Engineer: What is the starting design, and how does it sit on its target?

Analyst: It is a 63-residue, three-helix minibinder against a bacterial molybdenum cofactor carrier. Every structure and binding verdict here comes from computation, not experiment.

Engineer: Here is the target sequence: MLKKIISGGQTEAEQAALDIAIKLGIPHGGWIPKGRITETGALPERFELKEMSSESYSECIRQNVMDASGTLIISYGRLTGDLDSARKATLRYGRQMLGIDLDQMDDIKAALLLKDWIHLYRIEVMFVIGQNGPFARNQTENIIEGALTMGAV

And here is the starting binder: SKVLILLDKFLKKKTKDREKRREYFSLFLESFREFAKESGAKSKKEIKKALKEFFKIFVKEFK

Here is the predicted structure of the unmutated complex.
């Protein structure tokens, strides 16, 4: 059973993951780089993230990967930049990974895959890292909510 | 997971437009939250029952 959702709070997808956790009554958290600044400005106060001692986002990603049982990567296309860094960290630290490329997969299919992945690998703490996109917030919320609420039947 | 699978099949029969299916999925979840809230479903068992009931309504009333 999923017990916690964490993210770095940087992108709309990453903040959406924290917001859907709050909505569903699931604990949330994660690490944010020193300074608590996100790609969209200061981190909203409702998010209870821990501040790294470093401004390095690559170190922040590694810490979040290590704190989690598995990492959900949400992309629009191939994994590059920070998303590829997260993938590499999961390999280095022996953590589970699920990559969802929303250029290739419907949201419902993503929710089904996420549900099965959480169950199969007994994911208890999920780190979410995601790329911005025109519908990233809504898609991320719906995928996670769909996986957690509709998968139980 | 059965409702998710059924919903996926249903929406794919209704439209080939991925953007429309995304909108309908979002609408389904949003409407279900309201349905469950109004019915007072709180436990996992109650939510599962409400979800199955809501899916039938959603399909029946879908244009």
């Amino acid at each position: 059973m999923l017990k916690k959702i964490i993210s770095g709070g940087q992108t709309e997808a990453e903040q959406a993951a924290l917001d859907i956790a709050i909505k569903l009554g699931i604990p949330h958290g994660g690490w944010i780089p020193k300074g608590r600044i996100t790609e969209t400005g200061a981190l909203p106060e409702r998010f209870e993230l821990k501040e790294m001692s470093s401004e390095s986002y690559s170190e922040c990603i590694r810490q979040n990967v290590m704190d989690a049982s598995g990492t959900l990567i949400i992309s629009y296309g191939r994994l590059t930049g920070d998303l590829d860094s997260a993938r590499k960290a999961t390999l280095r630290y022996g953590r589970q990974m699920l990559g969802i490329d929303l250029d290739q997969m419907d949201d419902i299919k993503a929710a089904l895959l996420l549900k099965d992945w959480i169950h199969l690998y007994r994911i208890e703490v999920m780190f979410v890292i995601g790329q911005n996109g025109p519908f990233a917030r809504n898609q991320t919320e719906n995928i996670i909510e769909g996986a957690l609420t509709m998968g139980a039947v | 997971s059965k409702v998710l699978i059924l919903l996926d099949k249903f929406l794919k029969k209704k439209t080939k437009d991925r953007e429309k299916r995304r909108e309908y999925f979002s609408l389904f979840l949003e409407s279900f939250r309201e349905f469950a809230k109004e019915s007072g479903a709180k436990s996992k068992k109650e939510i599962k029952k409400a979800l199955k009931e809501f899916f039938k309504i959603f399909v029946k009333e879908f244009k």

Analyst: Residues numbered above 100 belong to the target, as do K23 and L24; all others we discuss are the binder's. Helix 1 lays L4, I5 and L7 against a nonpolar patch formed by I108, A111, L112 and M150. On helix 2, R18 and R21 form salt bridges with D106, F25 rests on D107, I108 and N142, and F28 and L29 meet M150. Helix 3 reaches V153 through K48 and L51. Each mutant is compared with the parent, the best design so far.

Engineer: Is E19R/R22S predicted to bind worse than the starting design?

Analyst: No, it is predicted to bind better, and becomes the parent. E19 only grazes F135, whereas R19 lies against it and hydrogen-bonds to N138. R22 rests on F135 and Q139; the small S22 instead hydrogen-bonds to D107 and N142. F25 also gains A111, though S26 loses its bond to N142. Helix 2 may be settling closer, but the two mutations share the credit.

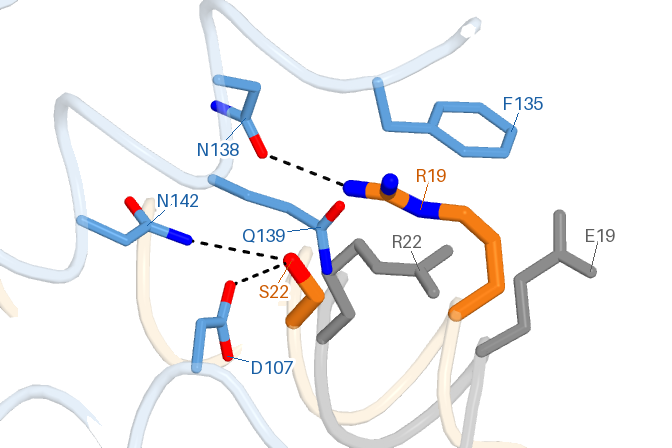
R22S and E19R near D107, F135, N138, Q139 and N142, with old side chains gray, new ones orange and target residues blue. In every panel, a dashed line is a polar contact in that particular model; the discussion ignores those that don't recur across predictions.

Engineer: Could you check whether F25P/K48Q gives the target a stronger predicted partner?

Analyst: No, a far weaker one, with no reliable placement on the target. The parent's F25 touches D107, I108, A111 and N142, and K48 touches V153. Proline removes the ring and tends to break helices, so I suspect it most.

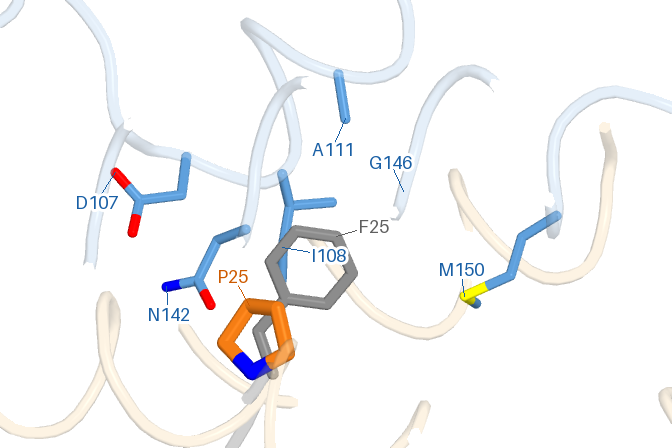
F25P with D107, I108, A111, N142, G146 and M150.

Engineer: Is L4F/S22P likely to make the binder stickier?

Analyst: No, likely much less sticky. F4 trades A111 for G146 and T149, while S1 and V3 lose their contacts. P22 cannot make serine's side-chain hydrogen bonds to D107 and N142, and may distort helix 2. Either mutation could be responsible.

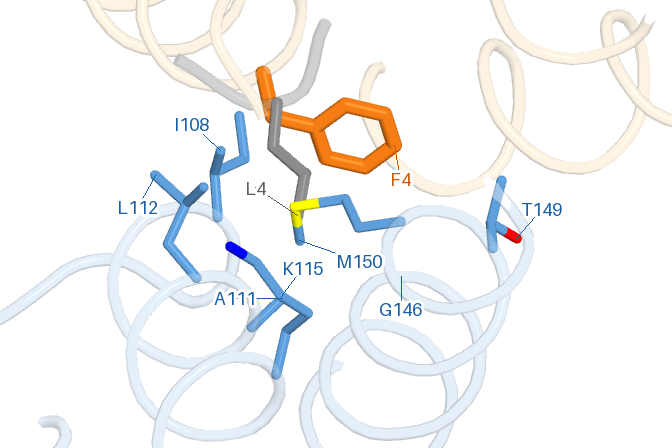
L4F with A111, L112, G146, T149 and M150.

Engineer: Does F32N/R33K/K44P/K48E give better predicted affinity?

Analyst: Yes, better, so all four carry forward. E48 leaves lysine's contact with V153 to touch G151 and hydrogen-bond to the A152 backbone. Residue 32 shifts from T149 to M150, and P44 has no lasting contact. K33 gives up arginine's salt bridge to E145, but E30 gains one to K23. A better fit to the loop around A152 may help, though no mutation is isolated.

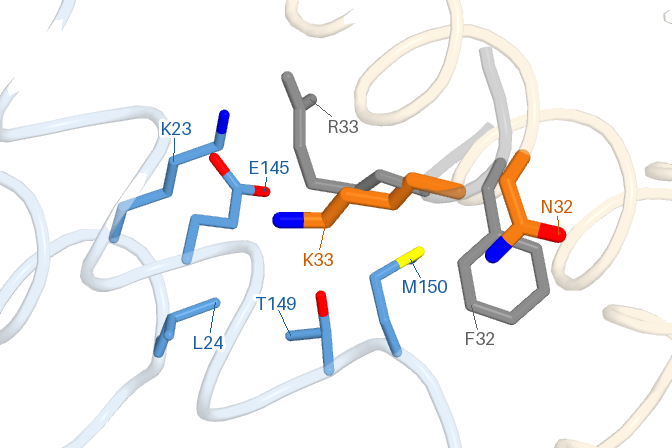
R33K and F32N near K23, E145, T149 and M150.

Engineer: Would K33R/L51Q disrupt binding in the model?

Analyst: No, predicted binding looks undisturbed, and the parent stays. R33 restores the E145 salt bridge, while E30 loses its bridge to K23. Q51 keeps leucine's contact with M150 and adds hydrogen bonds to the T149 and G151 backbone, but S22 loses a bond to N142. Gains and losses may cancel.

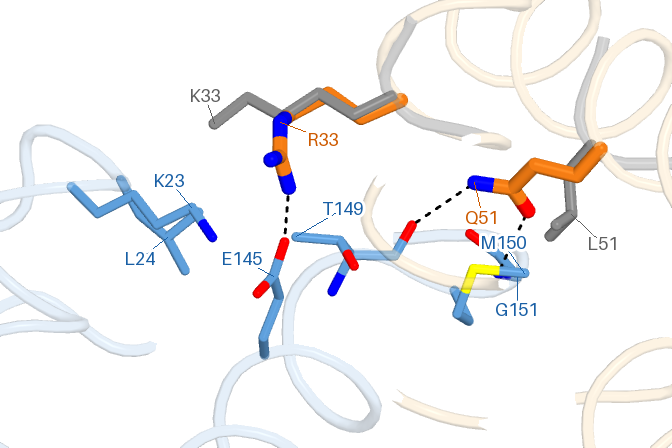
L51Q and K33R near K23, E145, T149, M150 and G151.

Engineer: True or false: L6E/K33R would boost predicted affinity.

Analyst: False; it stays level. Neither leucine nor glutamate at 6 has a steady hold on the target. R33 again pairs with E145 as E30 lets go of K23, apparently exchanging one salt bridge for another.

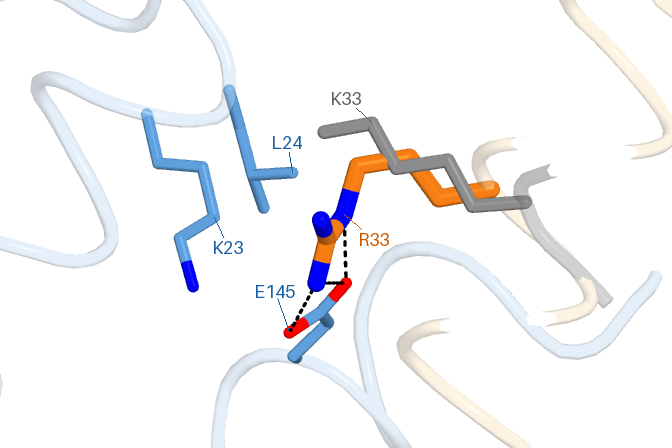
K33R with K23, L24 and E145.

Engineer: Is D8E/R19T/R21L/L29V expected to bind worse than the parent?

Analyst: Yes, far worse. E8 stays near the like-charged D106, T19 mostly loses F135, and the shorter V29 no longer reaches N142 or G146. L21 cannot form a salt bridge with D106, and R18 loses its own as well. New bridges from K12 and K33 apparently cannot offset so many losses.

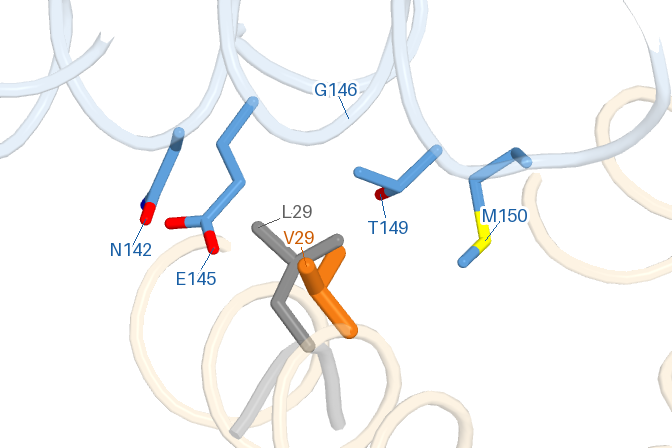
L29V with N142, E145, G146, T149 and M150.

Engineer: Does L6E/L51Q offer the target a stronger partner in the prediction?

Analyst: No, an equivalent one. Position 6 stays off the interface. Q51 again adds bonds to the T149 and G151 backbone, while L4 loses A111 and S22 loses a bond to N142. Extra hydrogen bonds need not bring a net gain.

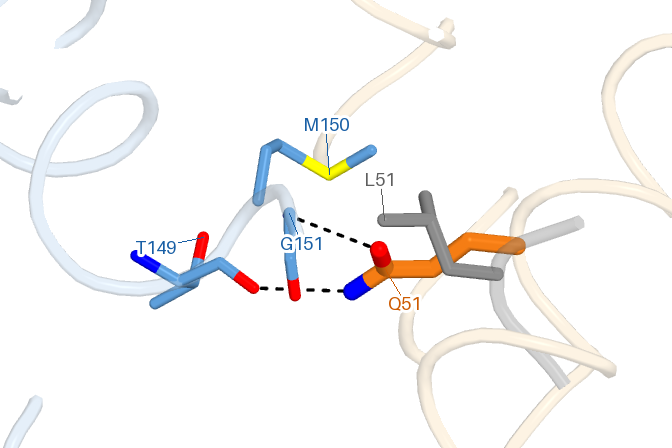
L51Q with T149, M150 and G151.

Engineer: Is L4E/D8A likely to make it stickier?

Analyst: No, likely unchanged. E4 loses A111 but still lies on L112 and M150, and it forms a salt bridge with K115. A8 removes the negative charge beside D106 and touches I108 and K109. R18 and S22 each lose a hydrogen bond. The nearby lysine may be what makes glutamate tolerable on this nonpolar patch.

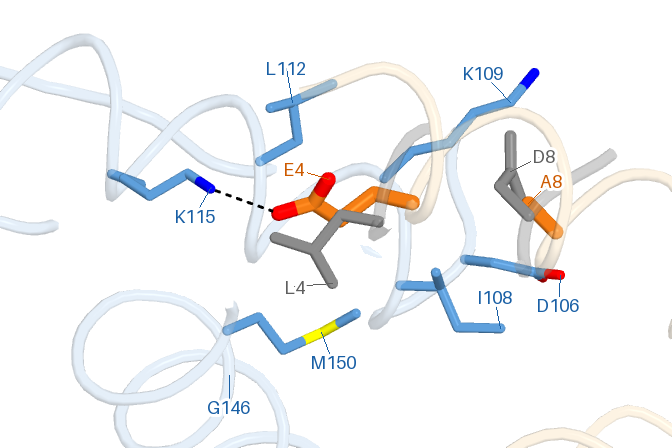
L4E and D8A near D106, I108, K109, L112, K115 and M150.

Engineer: Does R18K/F25L have better computed affinity than the parent?

Analyst: No, far poorer. K18 keeps the bond to the L102 backbone but loses those to the D103 backbone and D106; lysine has fewer hydrogen-bond donors than arginine. L25 keeps D107, I108 and N142 but misses A111. Both swaps look conservative, yet either may cost an anchor.

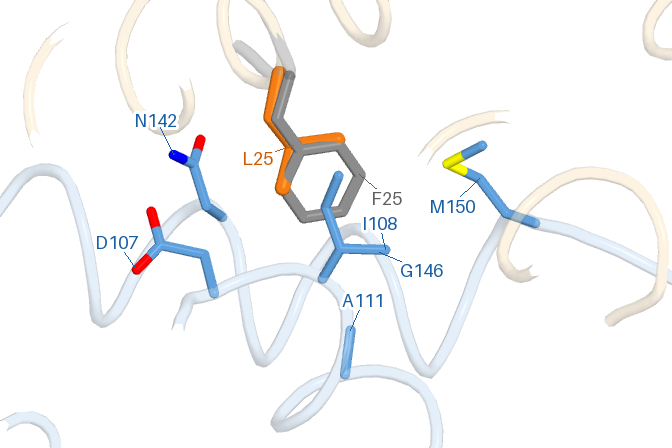
F25L with D107, I108, A111 and N142.

Engineer: Would R19I/F25T/K33S/L51M disrupt predicted binding?

Analyst: Yes, severely, and the model finds no dependable binding position. In the parent, R19 meets F135, K33 lies near K23 and L51 meets M150. My main suspect is threonine at 25, too small to span the surface that phenylalanine covers, but three other mutations accompany it.

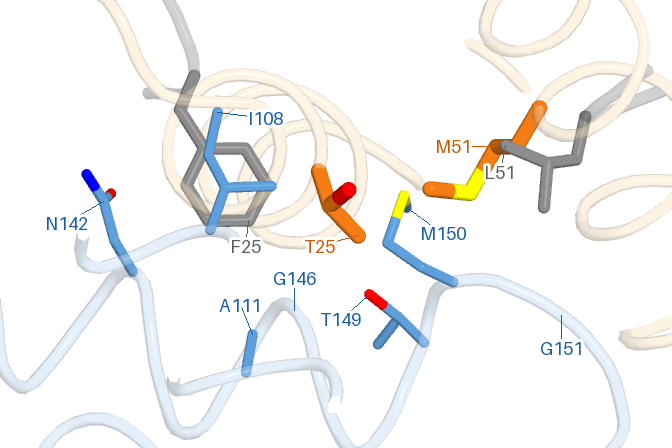
F25T and L51M laid onto the earlier design's pose, near I108, A111, N142 and M150.

Engineer: True or false: D8N/L51V would raise affinity in the model.

Analyst: False; predicted affinity stays level. N8 keeps I108 without aspartate's charge next to D106, and V51 still reaches M150. E48 loses its bond to A152. Both mutated positions seem permissive.

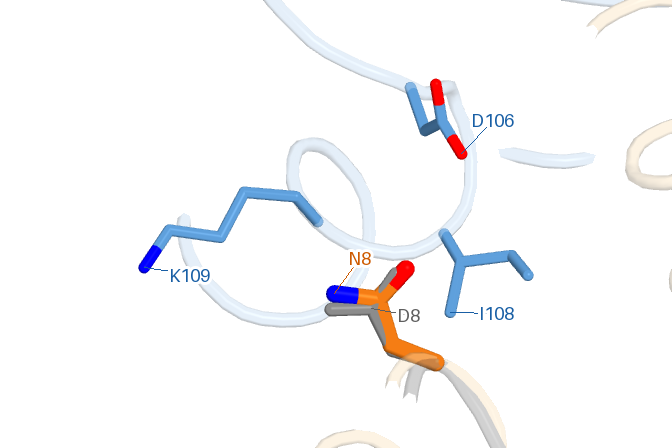
D8N with D106, I108 and K109.

Engineer: Is L4F/F28S predicted to bind worse?

Analyst: Yes, far worse. F4 keeps leucine's contacts and adds G146, but S1 and I5 come off K115 and L112. S28 hardly reaches M150, which F28 covers. A ring at 4 may displace helix 1, and serine may leave a gap; I cannot separate the two.

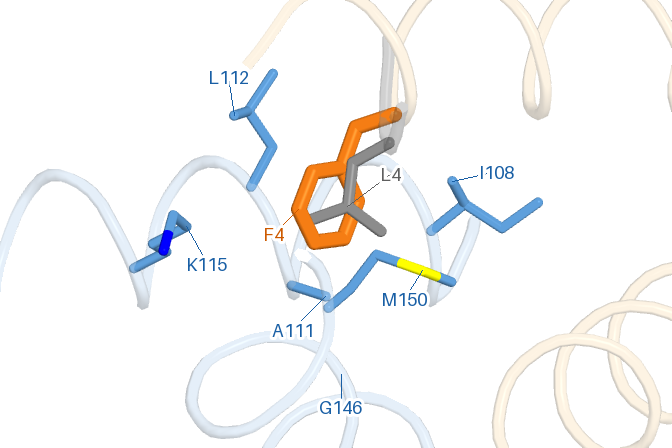
L4F with A111, L112, K115, G146 and M150.

Engineer: Could you check whether D8S/L11V/R21I/F28Y makes a stronger predicted partner?

Analyst: No, a much weaker one. S8 and V11 touch I108, and Y28 keeps M150. I21 lies against D106 and I108 but cannot pair with a charge, and R18 loses its salt bridge too. As in the R21L mutant, D106 is stripped of both arginine partners, which plausibly contributes.

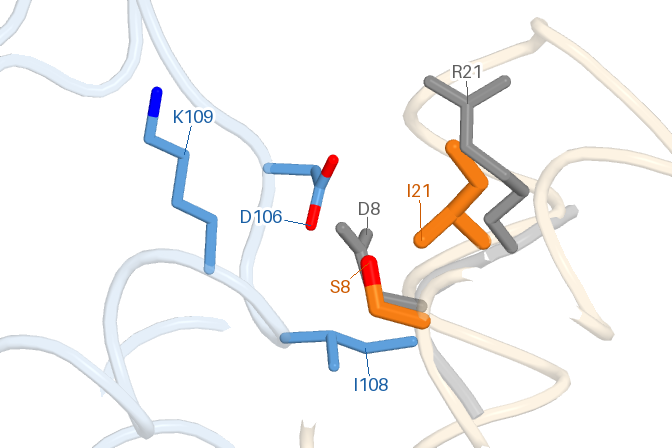
D8S and R21I near D106, I108 and K109.

Engineer: Is F28Y/E30Y likely to be stickier?

Analyst: No, likely far less sticky. Y28 still touches M150, while Y30 gives up the K23 salt bridge and leaves the interface. L29, N32 and E48 each shed a contact. The K33R mutants lose that bridge harmlessly, albeit gaining another, so the added hydroxyl at 28 is also a suspect. The contacts don't fully explain so large a drop.

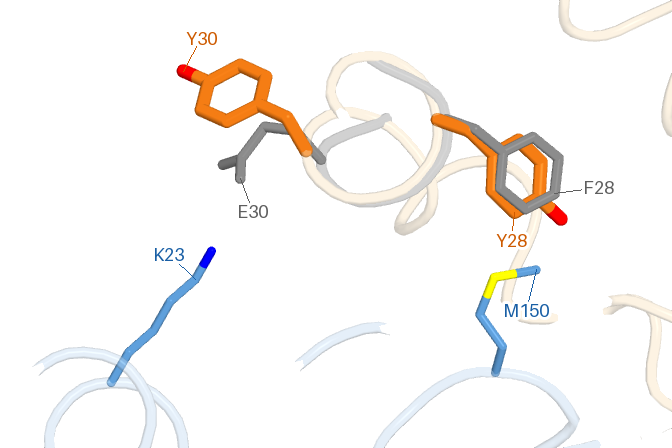
F28Y and E30Y near K23 and M150.

Engineer: Does S26Y/A36V give better predicted affinity?

Analyst: Yes, better, and this becomes the parent. Y26 gives up serine's hydrogen bonds to N138 and N142 and only brushes N142. Neither alanine nor valine at 36 has a steady contact. Elsewhere, V3 regains M150, K33 pairs with E145, and the P44 backbone bonds to that of A152. The mutated residues' own contacts don't explain the gain, so the effect may be indirect.

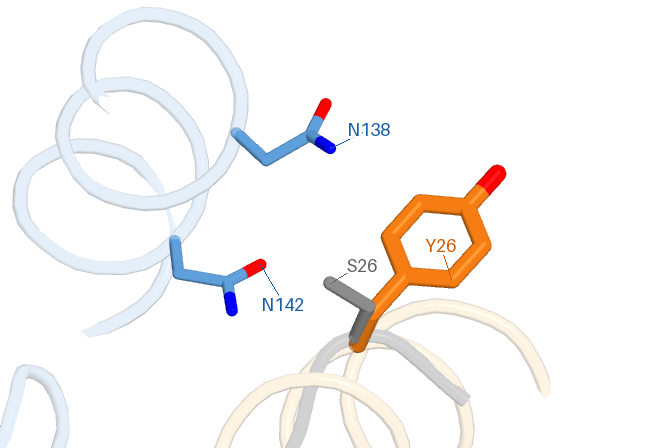
S26Y with N138 and N142.

Engineer: Would R19L/F25A disrupt binding in the prediction?

Analyst: Yes, badly, with no trustworthy docked arrangement. Leucine replaces the arginine lying on F135, and alanine removes the ring that spans D107, I108, A111 and N142. The vacated space is a likely cause, although the change at 19 could add to it.

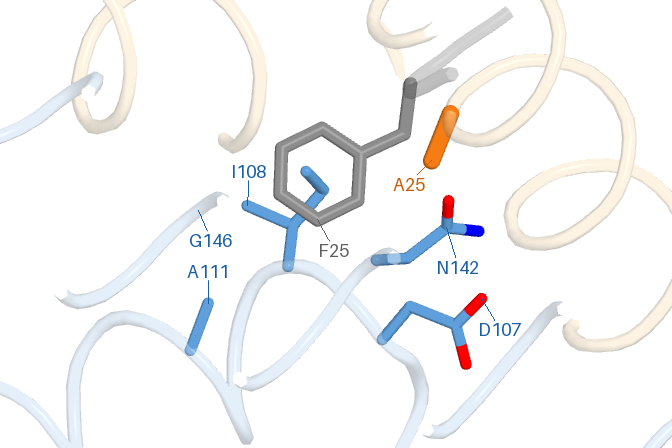
F25A with D107, I108, A111, N142 and G146.

Engineer: True or false: D8Y/Y26H would boost computed affinity.

Analyst: False; it stays level, and the parent is kept. Y8 rests on D106 and I108 without aspartate's repulsion, while H26 skims N142 just as tyrosine does. R18 trades its bond to the M105 backbone for packing contacts. Once more, removing the charge at 8 brings no evident gain.

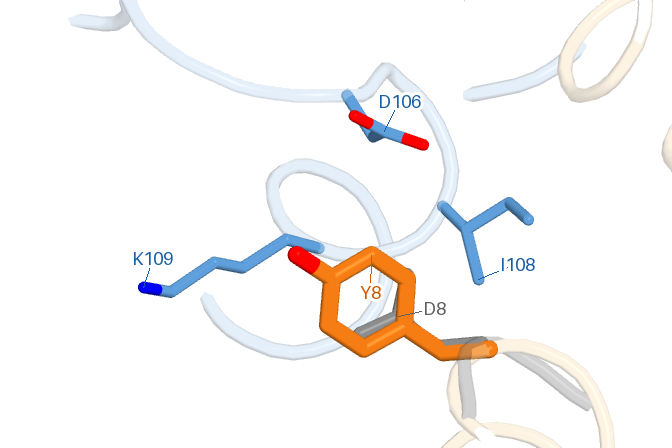
D8Y with D106, I108 and K109.

Engineer: Is S1F/K12N/R19M/F25H expected to bind worse than the parent?

Analyst: Yes, far worse, and its position on the target becomes uncertain. The parent's S1 touches K115 and bonds to the M150 backbone, K12 only grazes D106, and R19 rests on F135. Histidine keeps a ring at 25, but a smaller, more polar one that probably suits I108 and A111 poorly. The other mutations may contribute.

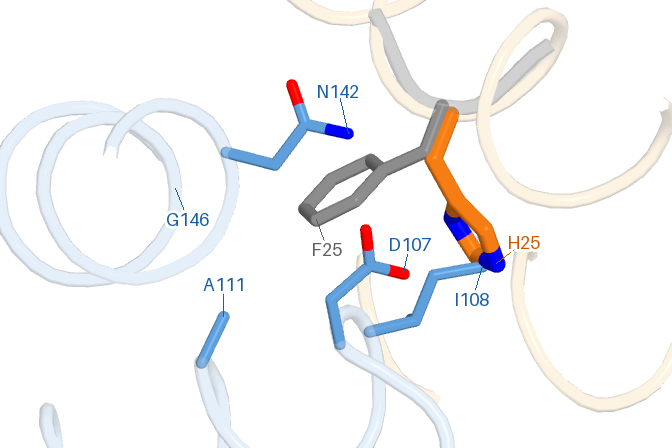
F25H laid onto the earlier design's pose, with D107, I108, A111, N142 and G146.

Engineer: Which design comes out best overall?

Analyst: The one carrying E19R/R22S/S26Y/F32N/R33K/A36V/K44P/K48E. It is predicted to bind far better than the start, with a confidently modelled interface.

Its sequence is: SKVLILLDKFLKKKTKDRRKRSEYFYLFLESNKEFVKESGAKSPKEIEKALKEFFKIFVKEFK

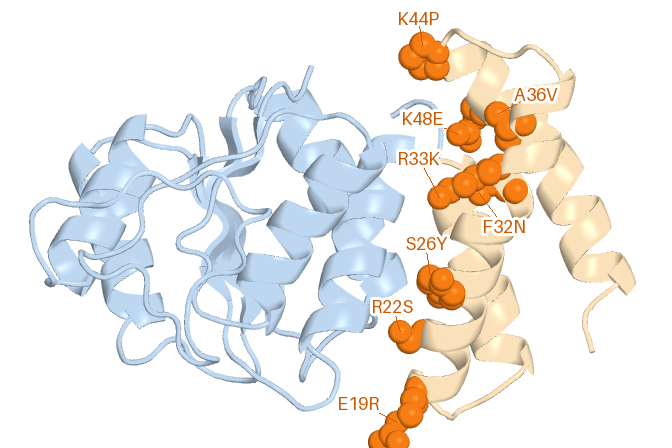
The whole final complex, with the target pale blue, the binder pale orange and side chains that differ from the start as orange spheres.

Engineer: So what does this target want from a binder?

Analyst: The predictions favor a nonpolar center with polar anchors around it. Keep phenylalanine at 25, over I108, A111 and N142, and keep F28 and L29 against M150. Every mutant altering one of these fares far worse, though always alongside other mutations. The same holds for R18 and R21, whose arginines pair with the acidic D106. Arginine at 19 on F135 and serine at 22, bonding to D107 and N142, are favored together.

Position 4 takes leucine, or glutamate reaching K115 when paired with D8A. E48 and P44, at the loop around A152, belong to an improved combination, as do Y26 and V36. Positions 6, 8 and 51 accept varied side chains, and 33 accepts lysine or arginine. The predictions argue against proline at 22 or 25, phenylalanine at 4, serine or tyrosine at 28, and any change that takes both arginines off D106.